# Thioredoxin Family Protein and a Nanobody: A Study in Interface Chemistry

The target is a thioredoxin family protein from Actinomycetes, and the binder is a nanobody. All structures and binding outcomes described here were computed, not measured. Residues are numbered sequentially along each chain, not by an antibody scheme.

Target sequence: MTRQRRQIILLTQADCALCDHAKRVLVRVAADHPLAVEEIGLDTPAGRDLAVRHGVLFAPGVLLDGTPFGYGRLSEKKLRKALTRHAPPRTHE

Starting nanobody sequence: DVQLQESGGGLVQAGGSLRLSCAASGSISSLFMVGWWRQAPGKEREFVARILLGKYPYLADSVKGRFTISIDSAENTLALQMNRLKPEDTAVYYCFAADGRSYWGQGTQVTVSS

Predicted complex (target, then binder):
């Protein structure tokens, strides 16, 4: 199955059980879908900027290719469904 | 859609420098994320560097201190300055953007000879 690598930003904070859950979900999903996962702390300038911009009320926040996916408890089923949708093609030019 | 085109690749000896540029069809500084990935023969595509929200750079550990990523707003280009190049930097370098979707350039070859 050839899929373009999708970009995940995970917004996290310390002592966050839901963040730990999200990381485990992302490890499982990455085994089946090519993902680039970047963790950004909500205590950093970039993390705060993203949280404000995308309305992330509490950790963890998840963005998929720069679009807000959700925050709080990450659903593996919802994420896998989003990743199996037809990605728009576009390296042609 | 965002169209991306790389330039600046070539052959260089170890210890040398190259500067890659990536032109985009839209405003680079307004894109969610722009950056560079590379792929050596027989290997998976590997993260190199990115700029988030036009202002937060981040580089992979393997290139920190040697590579610099920047946006030239006047030319509307993303640049990767590569110094102290090593043979293991040999790869096709891809310009990348994410803004609702992922966009990739066609790649430019960088070859570092020992």
């Amino acid at each position: 199955m050839t899929r373009q690598r999708r970009q995940i930003i995970l917004l996290t904070q310390a002592d966050c059980a839901l963040c730990d859950h999200a990381k485990r979900v992302l490890v499982r999903v990455a085994a089946d879908h090519p993902l680039a996962v970047e963790e950004i702390g909500l205590d950093t300038p970039a993390g705060r900027d993203l949280a404000v911009r995308h309305g992330v009320l509490f950790a963890p926040g998840v963005l998929l290719d720069g679009t807000p996916f959700g925050y709080g408890r990450l659903s593996e089923k919802k994420l896998r469904k989003a990743l199996t949708r037809h990605a728009p093609p576009r390296t042609h030019e | 859609d965002v169209q991306l085109q790389e330039s600046g690749g070539g052959l260089v000896q170890a210890g040398g420098s190259l500067r890659l540029s990536c032109a985009a069809s839209g405003s680079i500084s307004s894109l969610f994320m722009v950056g560079w990935w590379r792929q050596a023969p027989g290997k998976e595509r590997e993260f190199v560097a990115r700029i988030l929200l036009g202002k937060y750079p981040y580089l992979a550990d393997s290139v920190k201190g040697r590579f610099t990523i920047s946006i030239d707003s006047a030319e509307n280009t993303l640049a990767l300055q590569m110094n102290r190049l090593k043979p293991e930097d040999t790869a096709v370098y891809y310009c990348f953007a994410a803004d609702g979707r992922s966009y990739w350039g066609q790649g430019t070859q960088v070859t570092v000879s020992s």

## 1. Tyr56Met and Phe96Leu

The first round made two changes to the starting design, Tyr56Met in CDR2 and Phe96Leu in CDR3. The pair is predicted to be strongly deleterious, so the starting design remained the current lead. Tyr56 had rested against Pro45, Ala46 and Asp49 on a target helix and hydrogen-bonded to Asp49, while Phe96 lay against the target's Gln7. The model could not settle on a placement for the variant, so its new contacts are unknown. A likely factor is that methionine offers neither an aromatic ring nor a group suited to hydrogen bonding with Asp49, but the two changes cannot be separated.

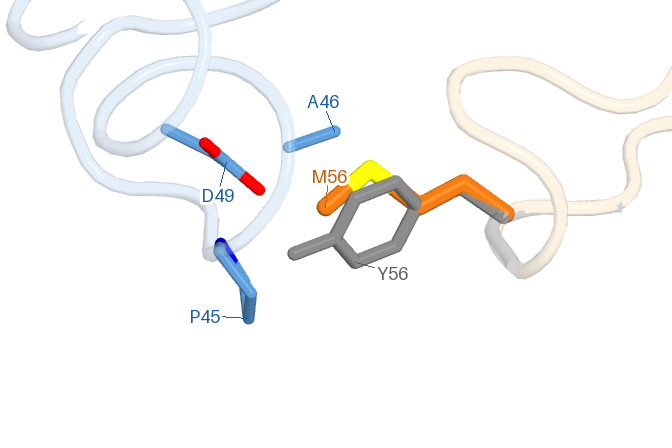
Tyr56Met laid onto the earlier design's pose, with the old side chain in gray, the new one in orange and target residues Pro45, Ala46 and Asp49 in blue. Here and below, any dashes link polar atoms that lie close in one sampled model; the description keeps to bonds found in a majority of the models.

## 2. Leu52Gln and Leu53Asp

This round changed two neighboring CDR2 leucines, Leu52Gln and Leu53Asp. The calculation strongly disfavors the combination, and the current lead was kept. Leu52 had packed against the target's Ile9, a strand residue, and Leu53 had covered Asp49, Leu50 and Arg53 on the helix. No reliable arrangement was found for the variant. One plausible reason is charge: the new aspartate would sit near the target's Asp49, which is also negative. The glutamine may have contributed too, and nothing here isolates it.

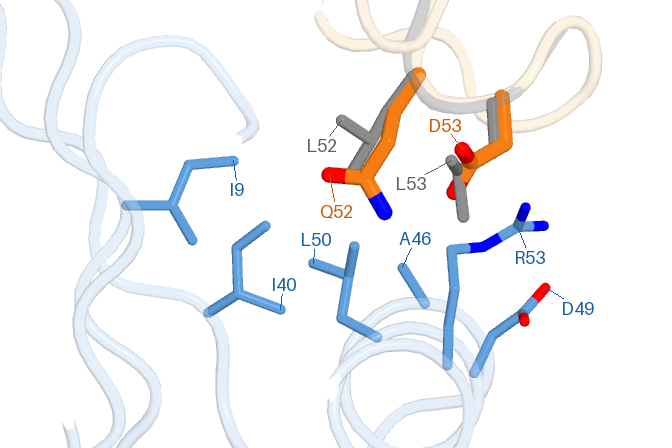
Leu52Gln and Leu53Asp laid onto the earlier design's pose, near target residues Ile9, Ile40, Ala46, Asp49, Leu50 and Arg53.

## 3. Gly100Arg and Ser102Glu

Here both changes fell in CDR3: Gly100Arg and Ser102Glu. The variant ranks far lower than the current lead, which was retained. Both original residues had engaged Asp65 in a target loop, Gly100 through a hydrogen bond between the two backbones and Ser102 through a hydrogen bond of its own. The modelled complex lost its definition once they were replaced. Glutamate beside Asp65 would place two negative charges close together, which may explain part of the drop. The arginine brings a large side chain to a position that had none, and its share is unknown.

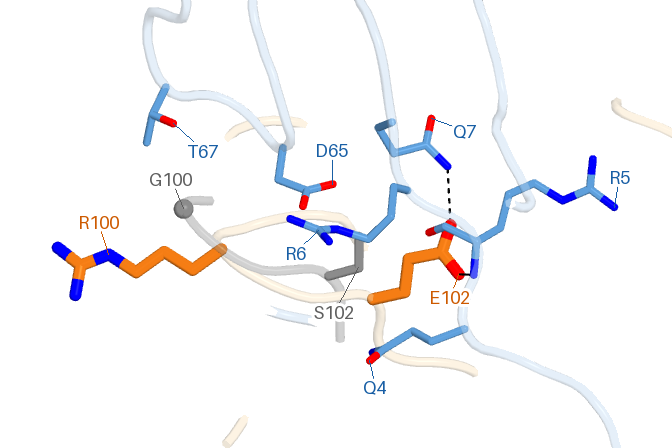
Ser102Glu and Gly100Arg, with target residues Gln4, Arg5, Arg6, Gln7, Asp65 and Thr67.

## 4. Tyr56Lys and Ser102Gly

The next pair was Tyr56Lys in CDR2 and Ser102Gly in CDR3. Predicted affinity decreases greatly, and the starting design stayed in the lead. Tyr56 again gave up its place against Pro45, Ala46 and Asp49, and Ser102 its hydrogen bond to Asp65. The prediction offers no dependable pose from which to read replacement contacts. Lysine's positive charge might have been expected to suit Asp49, so charge alone does not account for the result; the missing aromatic ring is a more likely contributor.

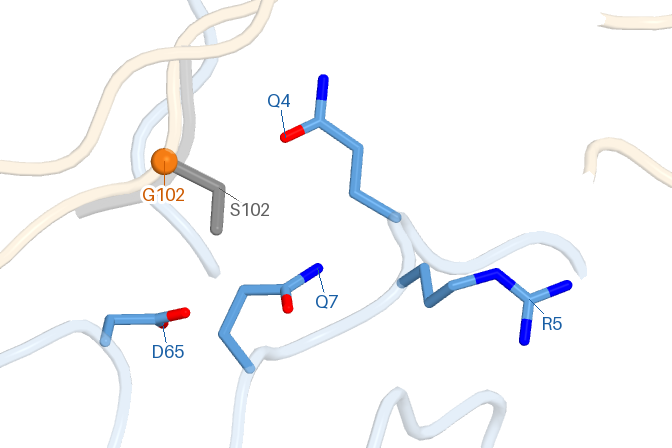
Ser102Gly laid onto the earlier design's pose, with target residues Gln4, Arg5, Gln7 and Asp65.

## 5. Arg50Phe and Arg101Lys

Round five combined Arg50Phe in CDR2 with Arg101Lys in CDR3. Together they are predicted to be severely harmful, and the current lead was unchanged. Arg50 had formed a salt bridge with Glu38, a strand residue of the target. Arg101 had only grazed Asp65, Pro88, Pro89 and Arg90. The variant's position on the target is uncertain. Since lysine keeps the charge at a lightly used position, the phenylalanine is the more suspicious change: it is uncharged and cannot pair with Glu38. That remains an inference.

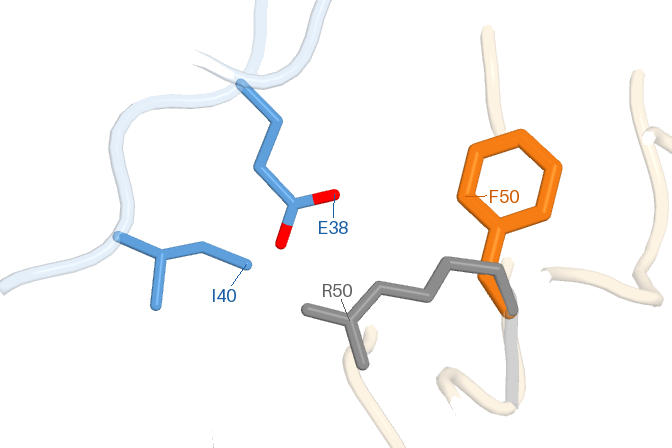
Arg50Phe laid onto the earlier design's pose, facing target residues Glu38 and Ile40.

## 6. Tyr56Met and Ser102Arg

Tyr56Met returned in this round, now accompanied by Ser102Arg in CDR3. The calculation ranks the variant far below the current lead, which was carried on. The contacts at stake were Tyr56 with Pro45, Ala46 and Asp49, and Ser102 with Asp65. No trustworthy binding arrangement emerged. Arginine is opposite in charge to Asp65 but has the target's Arg5 nearby as well, so its effect is hard to judge. The loss of the aromatic ring at position 56 again offers a possible reason.

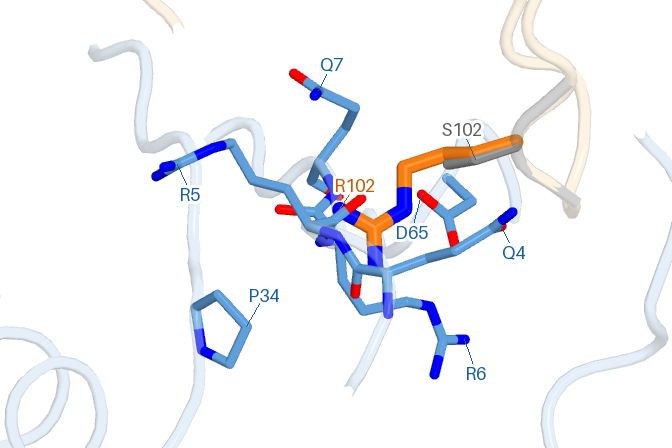
Ser102Arg laid onto the earlier design's pose, with target residues Gln4, Arg5, Arg6, Gln7, Pro34 and Asp65.

## 7. Phe32Asn and Arg50Asn

Two asparagines were introduced, Phe32Asn in CDR1 and Arg50Asn in CDR2. The pair is predicted to be highly deleterious, leaving the starting design in front. Phe32 had covered a largely greasy patch formed by the target's Ile9, Leu50, Leu63 and Gly66, while Arg50 had paired with Glu38. The variant has no well-defined modelled interface. Asparagine is small, polar and uncharged, so it probably serves neither place well: it gives little cover to the patch and no charge to answer Glu38.

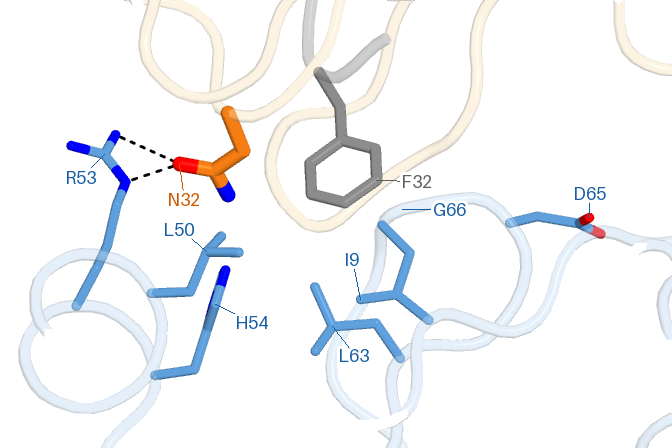
Phe32Asn, with target residues Ile9, Leu50, Arg53, His54, Leu63, Asp65 and Gly66.

## 8. Tyr56Phe and Ala98Gln

This round paired a conservative change, Tyr56Phe in CDR2, with Ala98Gln in CDR3. The outcome is a large predicted loss of affinity, and the current lead held. Tyr56 had both packed on the helix and hydrogen-bonded to Asp49; Ala98 had nestled against Gln7 and Asp65. How the variant would sit is unresolved. Phenylalanine keeps the ring but lacks the hydroxyl, so the lost hydrogen bond may matter. The bulkier glutamine could equally be responsible.

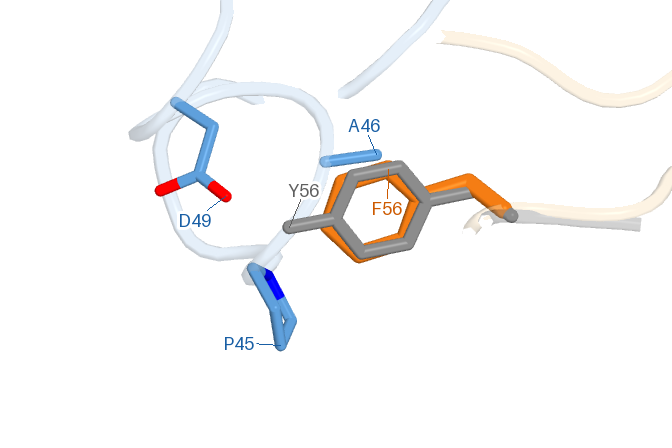
Tyr56Phe, with target residues Pro45, Ala46 and Asp49.

## 9. Tyr58Arg and Ser102Ala

Round nine changed Tyr58Arg in CDR2 and Ser102Ala in CDR3. The combination is predicted to be beneficial, and the design carrying both became the current lead. Tyr58 had merely skimmed the target's Glu38; Arg58 packs on it and forms a salt bridge, joining Arg50 at the same acidic residue. At position 102 the hydrogen bond to Asp65 disappeared, leaving light contact with Gln4, Arg5 and Asp65. The gain probably owes something to the new pairing of opposite charges, although the two changes were not tested apart.

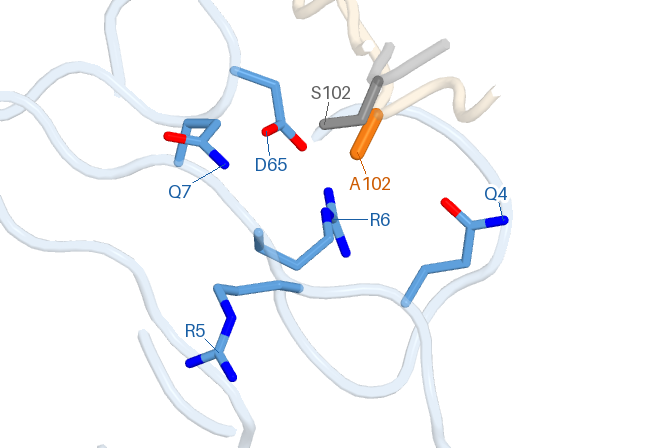
Ser102Ala, with target residues Gln4, Arg5, Arg6, Gln7 and Asp65.

## 10. Arg58Lys and Ala102Glu

Starting now from the new lead, this round made Arg58Lys and Ala102Glu. The variant ranks lower, by a clear but not drastic margin, and was not carried forward. Lys58 kept both the packing and the salt bridge with Glu38. Glu102, by contrast, came close to Asp65, a residue of the same charge, and that repulsion is a reasonable explanation for the decline. Elsewhere, the binder's Glu44 gained a salt bridge with the target's Arg5, while Met33 lost its packing on Ile9 and Ala98 its packing on Gln7.

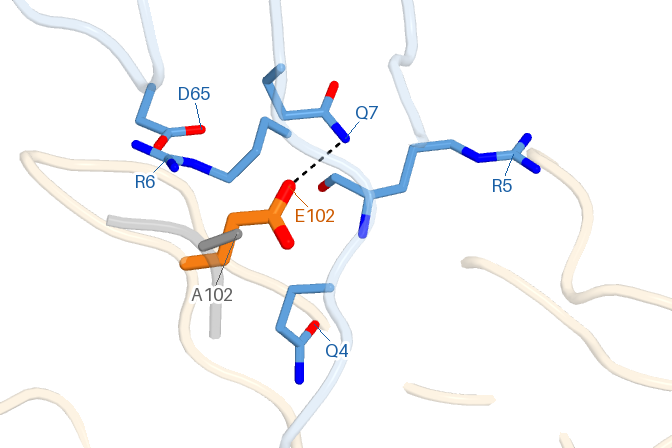
Ala102Glu, with target residues Gln4, Arg5, Arg6, Gln7 and Asp65.

## 11. Arg50Lys and Tyr103Asn

The changes here were Arg50Lys in CDR2 and Tyr103Asn in CDR3. Predicted affinity falls sharply, and the round-nine design stayed in the lead. Lys50 still formed a salt bridge with Glu38, so the charge was preserved. Tyr103 had only skimmed Gln4, and Asn103 held no lasting contact with the target. Arg58 also stopped packing on Glu38, and Ala98 on Gln7. These modest differences do not fully explain so large a drop; at most they suggest that a positive charge at position 50 may not be sufficient by itself.

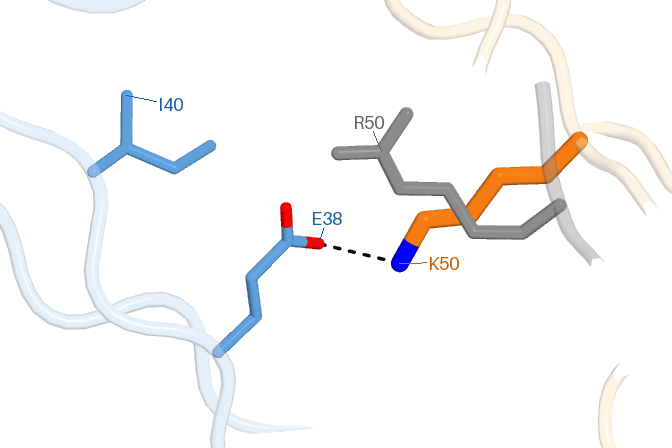
Arg50Lys, facing target residues Glu38 and Ile40.

## 12. Arg58Tyr and Ala102Glu

Position 58 went back to its original residue with Arg58Tyr, again alongside Ala102Glu. The calculation strongly disfavors this pair, and the current lead remained. Arg58 had packed on and paired with Glu38, and Ala102 had made light contact with Gln4, Arg5 and Asp65. The variant could not be placed with confidence. Round ten is a useful comparison: it carried the same Glu102 but had lysine at 58, and its predicted loss was smaller. With Glu102 present, then, lysine is favored over tyrosine at 58, probably because it can answer Glu38's negative charge.

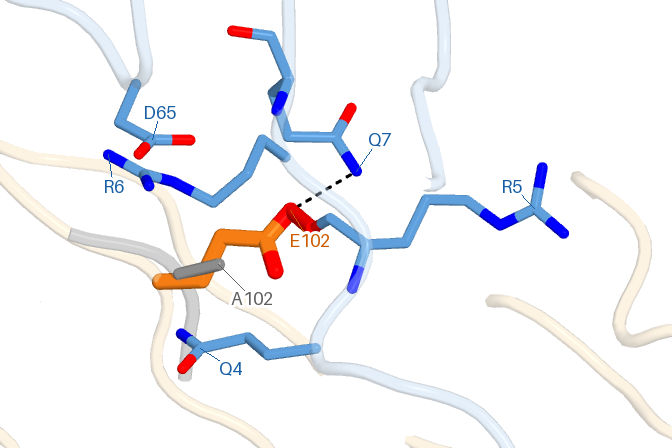
Ala102Glu, with target residues Gln4, Arg5, Arg6, Gln7 and Asp65.

## 13. Gly100Pro and Tyr103Ala

Both changes in this round lay in CDR3, Gly100Pro and Tyr103Ala. They are predicted to be very harmful together, and the lead did not change. Gly100 had supplied a backbone-to-backbone hydrogen bond with Asp65, whereas Tyr103 had little more than a glancing contact with Gln4. The model gave no firm pose. Proline lacks the backbone N–H of other residues and is rigid, so it may be poorly suited to a position that works through its backbone. The alanine's effect is unresolved.

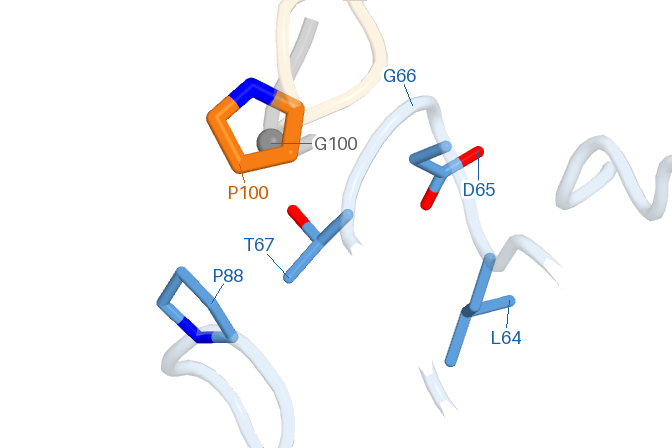
Gly100Pro laid onto the earlier design's pose, with target residues Leu64, Asp65, Gly66, Thr67 and Pro88.

## 14. Met33Lys and Asp99Tyr

Met33Lys in CDR1 was joined by Asp99Tyr in CDR3. The variant ranks far lower, so the current lead was kept. Met33 had packed on Ile9, and Asp99 had shared a backbone-to-backbone hydrogen bond with Asp65. The predicted complex is too uncertain to show what replaced them. Lysine's charge is a poor match for the greasy side chain of Ile9, which may have contributed. Whether tyrosine at 99 also did damage cannot be told.

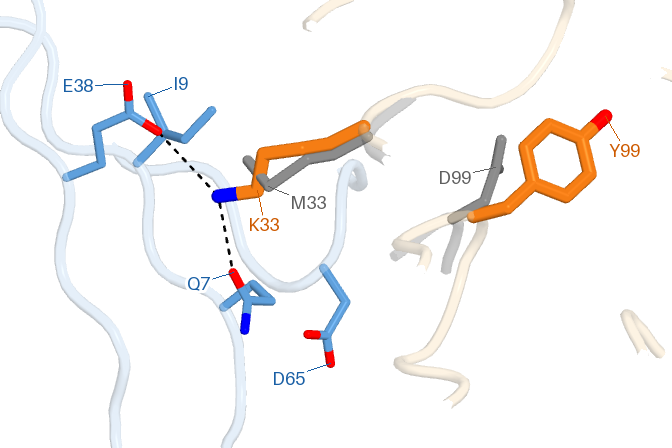
Met33Lys and Asp99Tyr, with target residues Gln7, Ile9, Glu38 and Asp65.

## 15. Met33His and Asp99Arg

The same two positions changed again, this time as Met33His and Asp99Arg. Once more the prediction is a steep loss, and the round-nine design went forward. The contacts involved were the packing of Met33 on Ile9 and the backbone hydrogen bond from Asp99 to Asp65. No consistent docking was obtained. Histidine is more polar than methionine and probably a weaker partner for Ile9, in keeping with the previous round, but position 99 changed in both rounds as well.

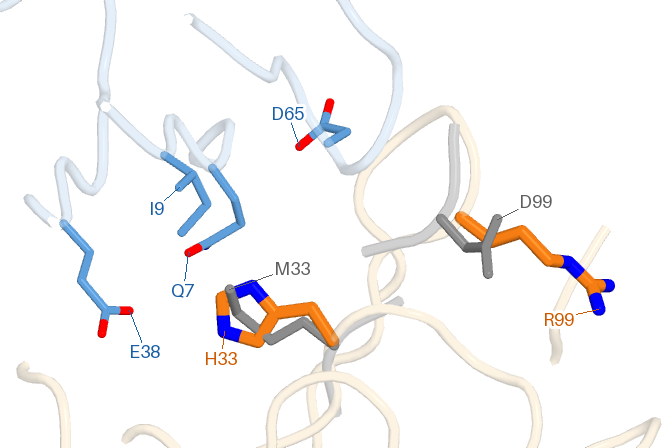
Met33His and Asp99Arg laid onto the earlier design's pose, with target residues Gln7, Ile9, Glu38 and Asp65.

## 16. Arg50Gly and Tyr56Phe

Two CDR2 changes were combined, Arg50Gly and Tyr56Phe. Their joint effect is predicted to be strongly deleterious, and the current lead stood. Arg50 had held its salt bridge with Glu38; Tyr56 had packed on Pro45 and Ala46 and hydrogen-bonded to Asp49. The variant's interface could not be defined. Glycine has no side chain with which to reach Glu38, and phenylalanine cannot hydrogen-bond to Asp49 through its ring. Either loss of polar pairing could plausibly underlie the result.

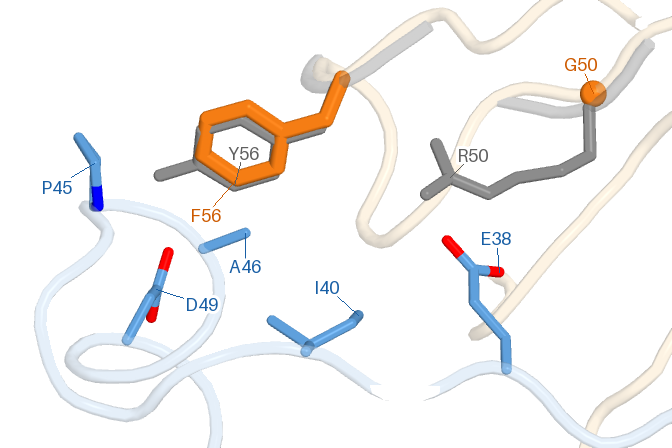
Tyr56Phe and Arg50Gly laid onto the earlier design's pose, with target residues Glu38, Ile40, Pro45, Ala46 and Asp49.

## 17. Leu53Tyr and Tyr56Trp

This round placed larger aromatic residues at two CDR2 positions, Leu53Tyr and Tyr56Trp. The pair is favored by the calculation, and the design containing both became the new lead. Tyr53 kept the packing on the target's Leu50 and Arg53, gave up that on Asp49, and gained a hydrogen bond to His54. Trp56 held Pro45 and Ala46, added packing on Asp49 and retained the hydrogen bond there. Met33 also picked up Gln7, while Phe32 lost Leu50. Broad aromatic side chains that can also hydrogen-bond probably suit this mixed helical surface, though credit cannot be divided between the two.

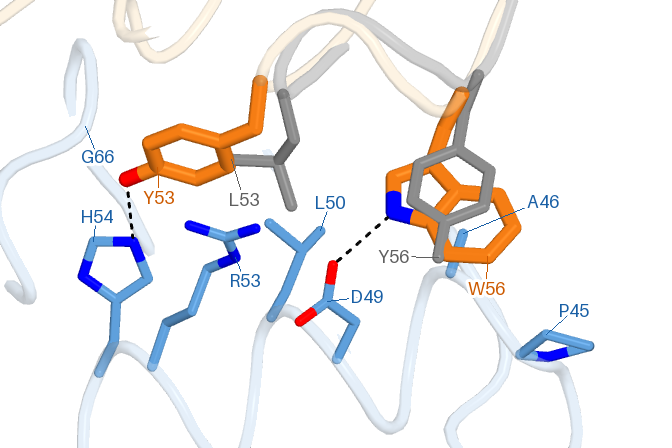
Tyr56Trp and Leu53Tyr, with target residues Pro45, Ala46, Asp49, Leu50, Arg53, His54 and Gly66.

## 18. Arg50Glu and Asp99Gly

Made on the round-seventeen design, these changes were Arg50Glu in CDR2 and Asp99Gly in CDR3. Predicted affinity drops severely, and the lead was unaffected. Arg50 had been paired with Glu38, while Asp99 by now made only slight contact with Asp65. The variant yielded no convincing pose. Reversing the charge at position 50 would set glutamate against glutamate, a likely source of repulsion, but the effect of glycine at 99 was not separated from it.

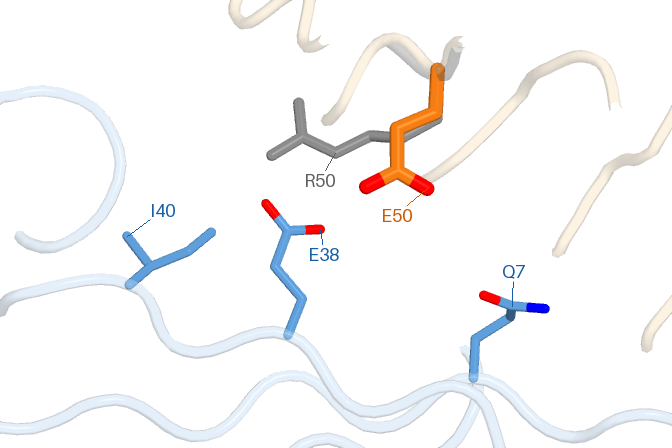
Arg50Glu laid onto the earlier design's pose, with target residues Gln7, Glu38 and Ile40.

## 19. Asp99Leu and Gly100Asp

The last round altered adjacent CDR3 residues, Asp99Leu and Gly100Asp. The result is predicted to be strongly harmful, and the round-seventeen design kept its place. Leu99 touched Asp65, Gly66 and Thr67 only lightly. Asp100 lost the backbone hydrogen bond that Gly100 had made with Asp65, keeping slight contact with Asp65 and Thr67, and the whole binder shifted on the target. A new negative charge near Asp65 may have helped push the loop away, although the leucine could also have contributed.

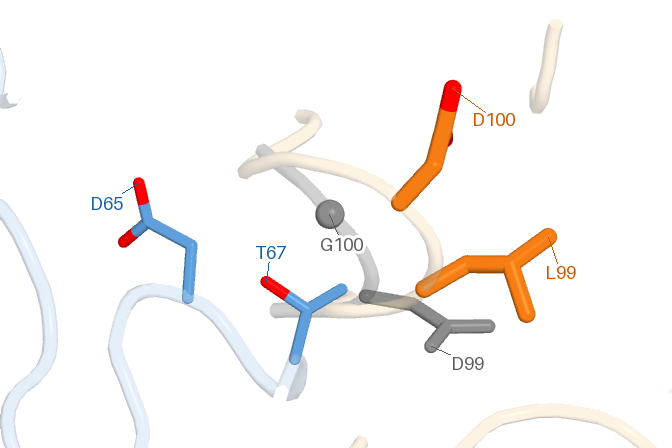
Gly100Asp and Asp99Leu, with target residues Asp65 and Thr67.

## The final design

The overall best is the design from round seventeen, which carries Leu53Tyr, Tyr56Trp, Tyr58Arg and Ser102Ala. It is predicted to rank far above the starting design, with a confidently modelled interface.

Final nanobody sequence: DVQLQESGGGLVQAGGSLRLSCAASGSISSLFMVGWWRQAPGKEREFVARILYGKWPRLADSVKGRFTISIDSAENTLALQMNRLKPEDTAVYYCFAADGRAYWGQGTQVTVSS

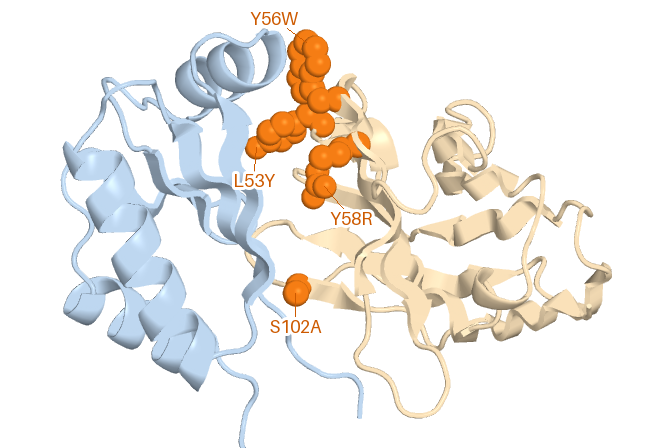
The whole final complex, with the target in pale blue, the binder in pale orange and the side chains that differ from the start shown as orange spheres.

## What this target wants from a binder

The predictions favor a binder whose CDR2 does much of the work. Facing the target's Glu38, positions 50 and 58 call for positive charge. Every replacement of Arg50 accompanied a large predicted loss, even lysine, which kept the salt bridge, so arginine is the safest choice there. At 58, arginine came in with a gain, and lysine fared better than tyrosine when Glu102 was present.

Against the helix bearing Pro45, Ala46 and Asp49, position 56 favors an aromatic side chain that can also hydrogen-bond. Tyrosine and tryptophan fit that description; methionine, lysine and phenylalanine all appeared in losing pairs. Position 53, over the target's Leu50, Arg53 and His54, accepts leucine or tyrosine, while aspartate came with a heavy loss. Lys55, never varied, pairs with Asp49.

Around Ile9, the predictions favor keeping greasy side chains: Phe32, Met33 and, in the starting design, Leu52. The polar or charged replacements there all fell in losing pairs.

In CDR3, Gly100 is best left alone, since arginine, proline and aspartate each accompanied a large loss and its backbone hydrogen-bonds to Asp65. Asp99 also had no successful replacement. Ala98 and Phe96, both near Gln7, were each varied only once, so advice to keep them is tentative. Position 102 tolerates alanine, but glutamate beside Asp65 is best avoided.

Nearly all these lessons come from paired changes, so they are guides for choosing the next single change to test, not settled rules.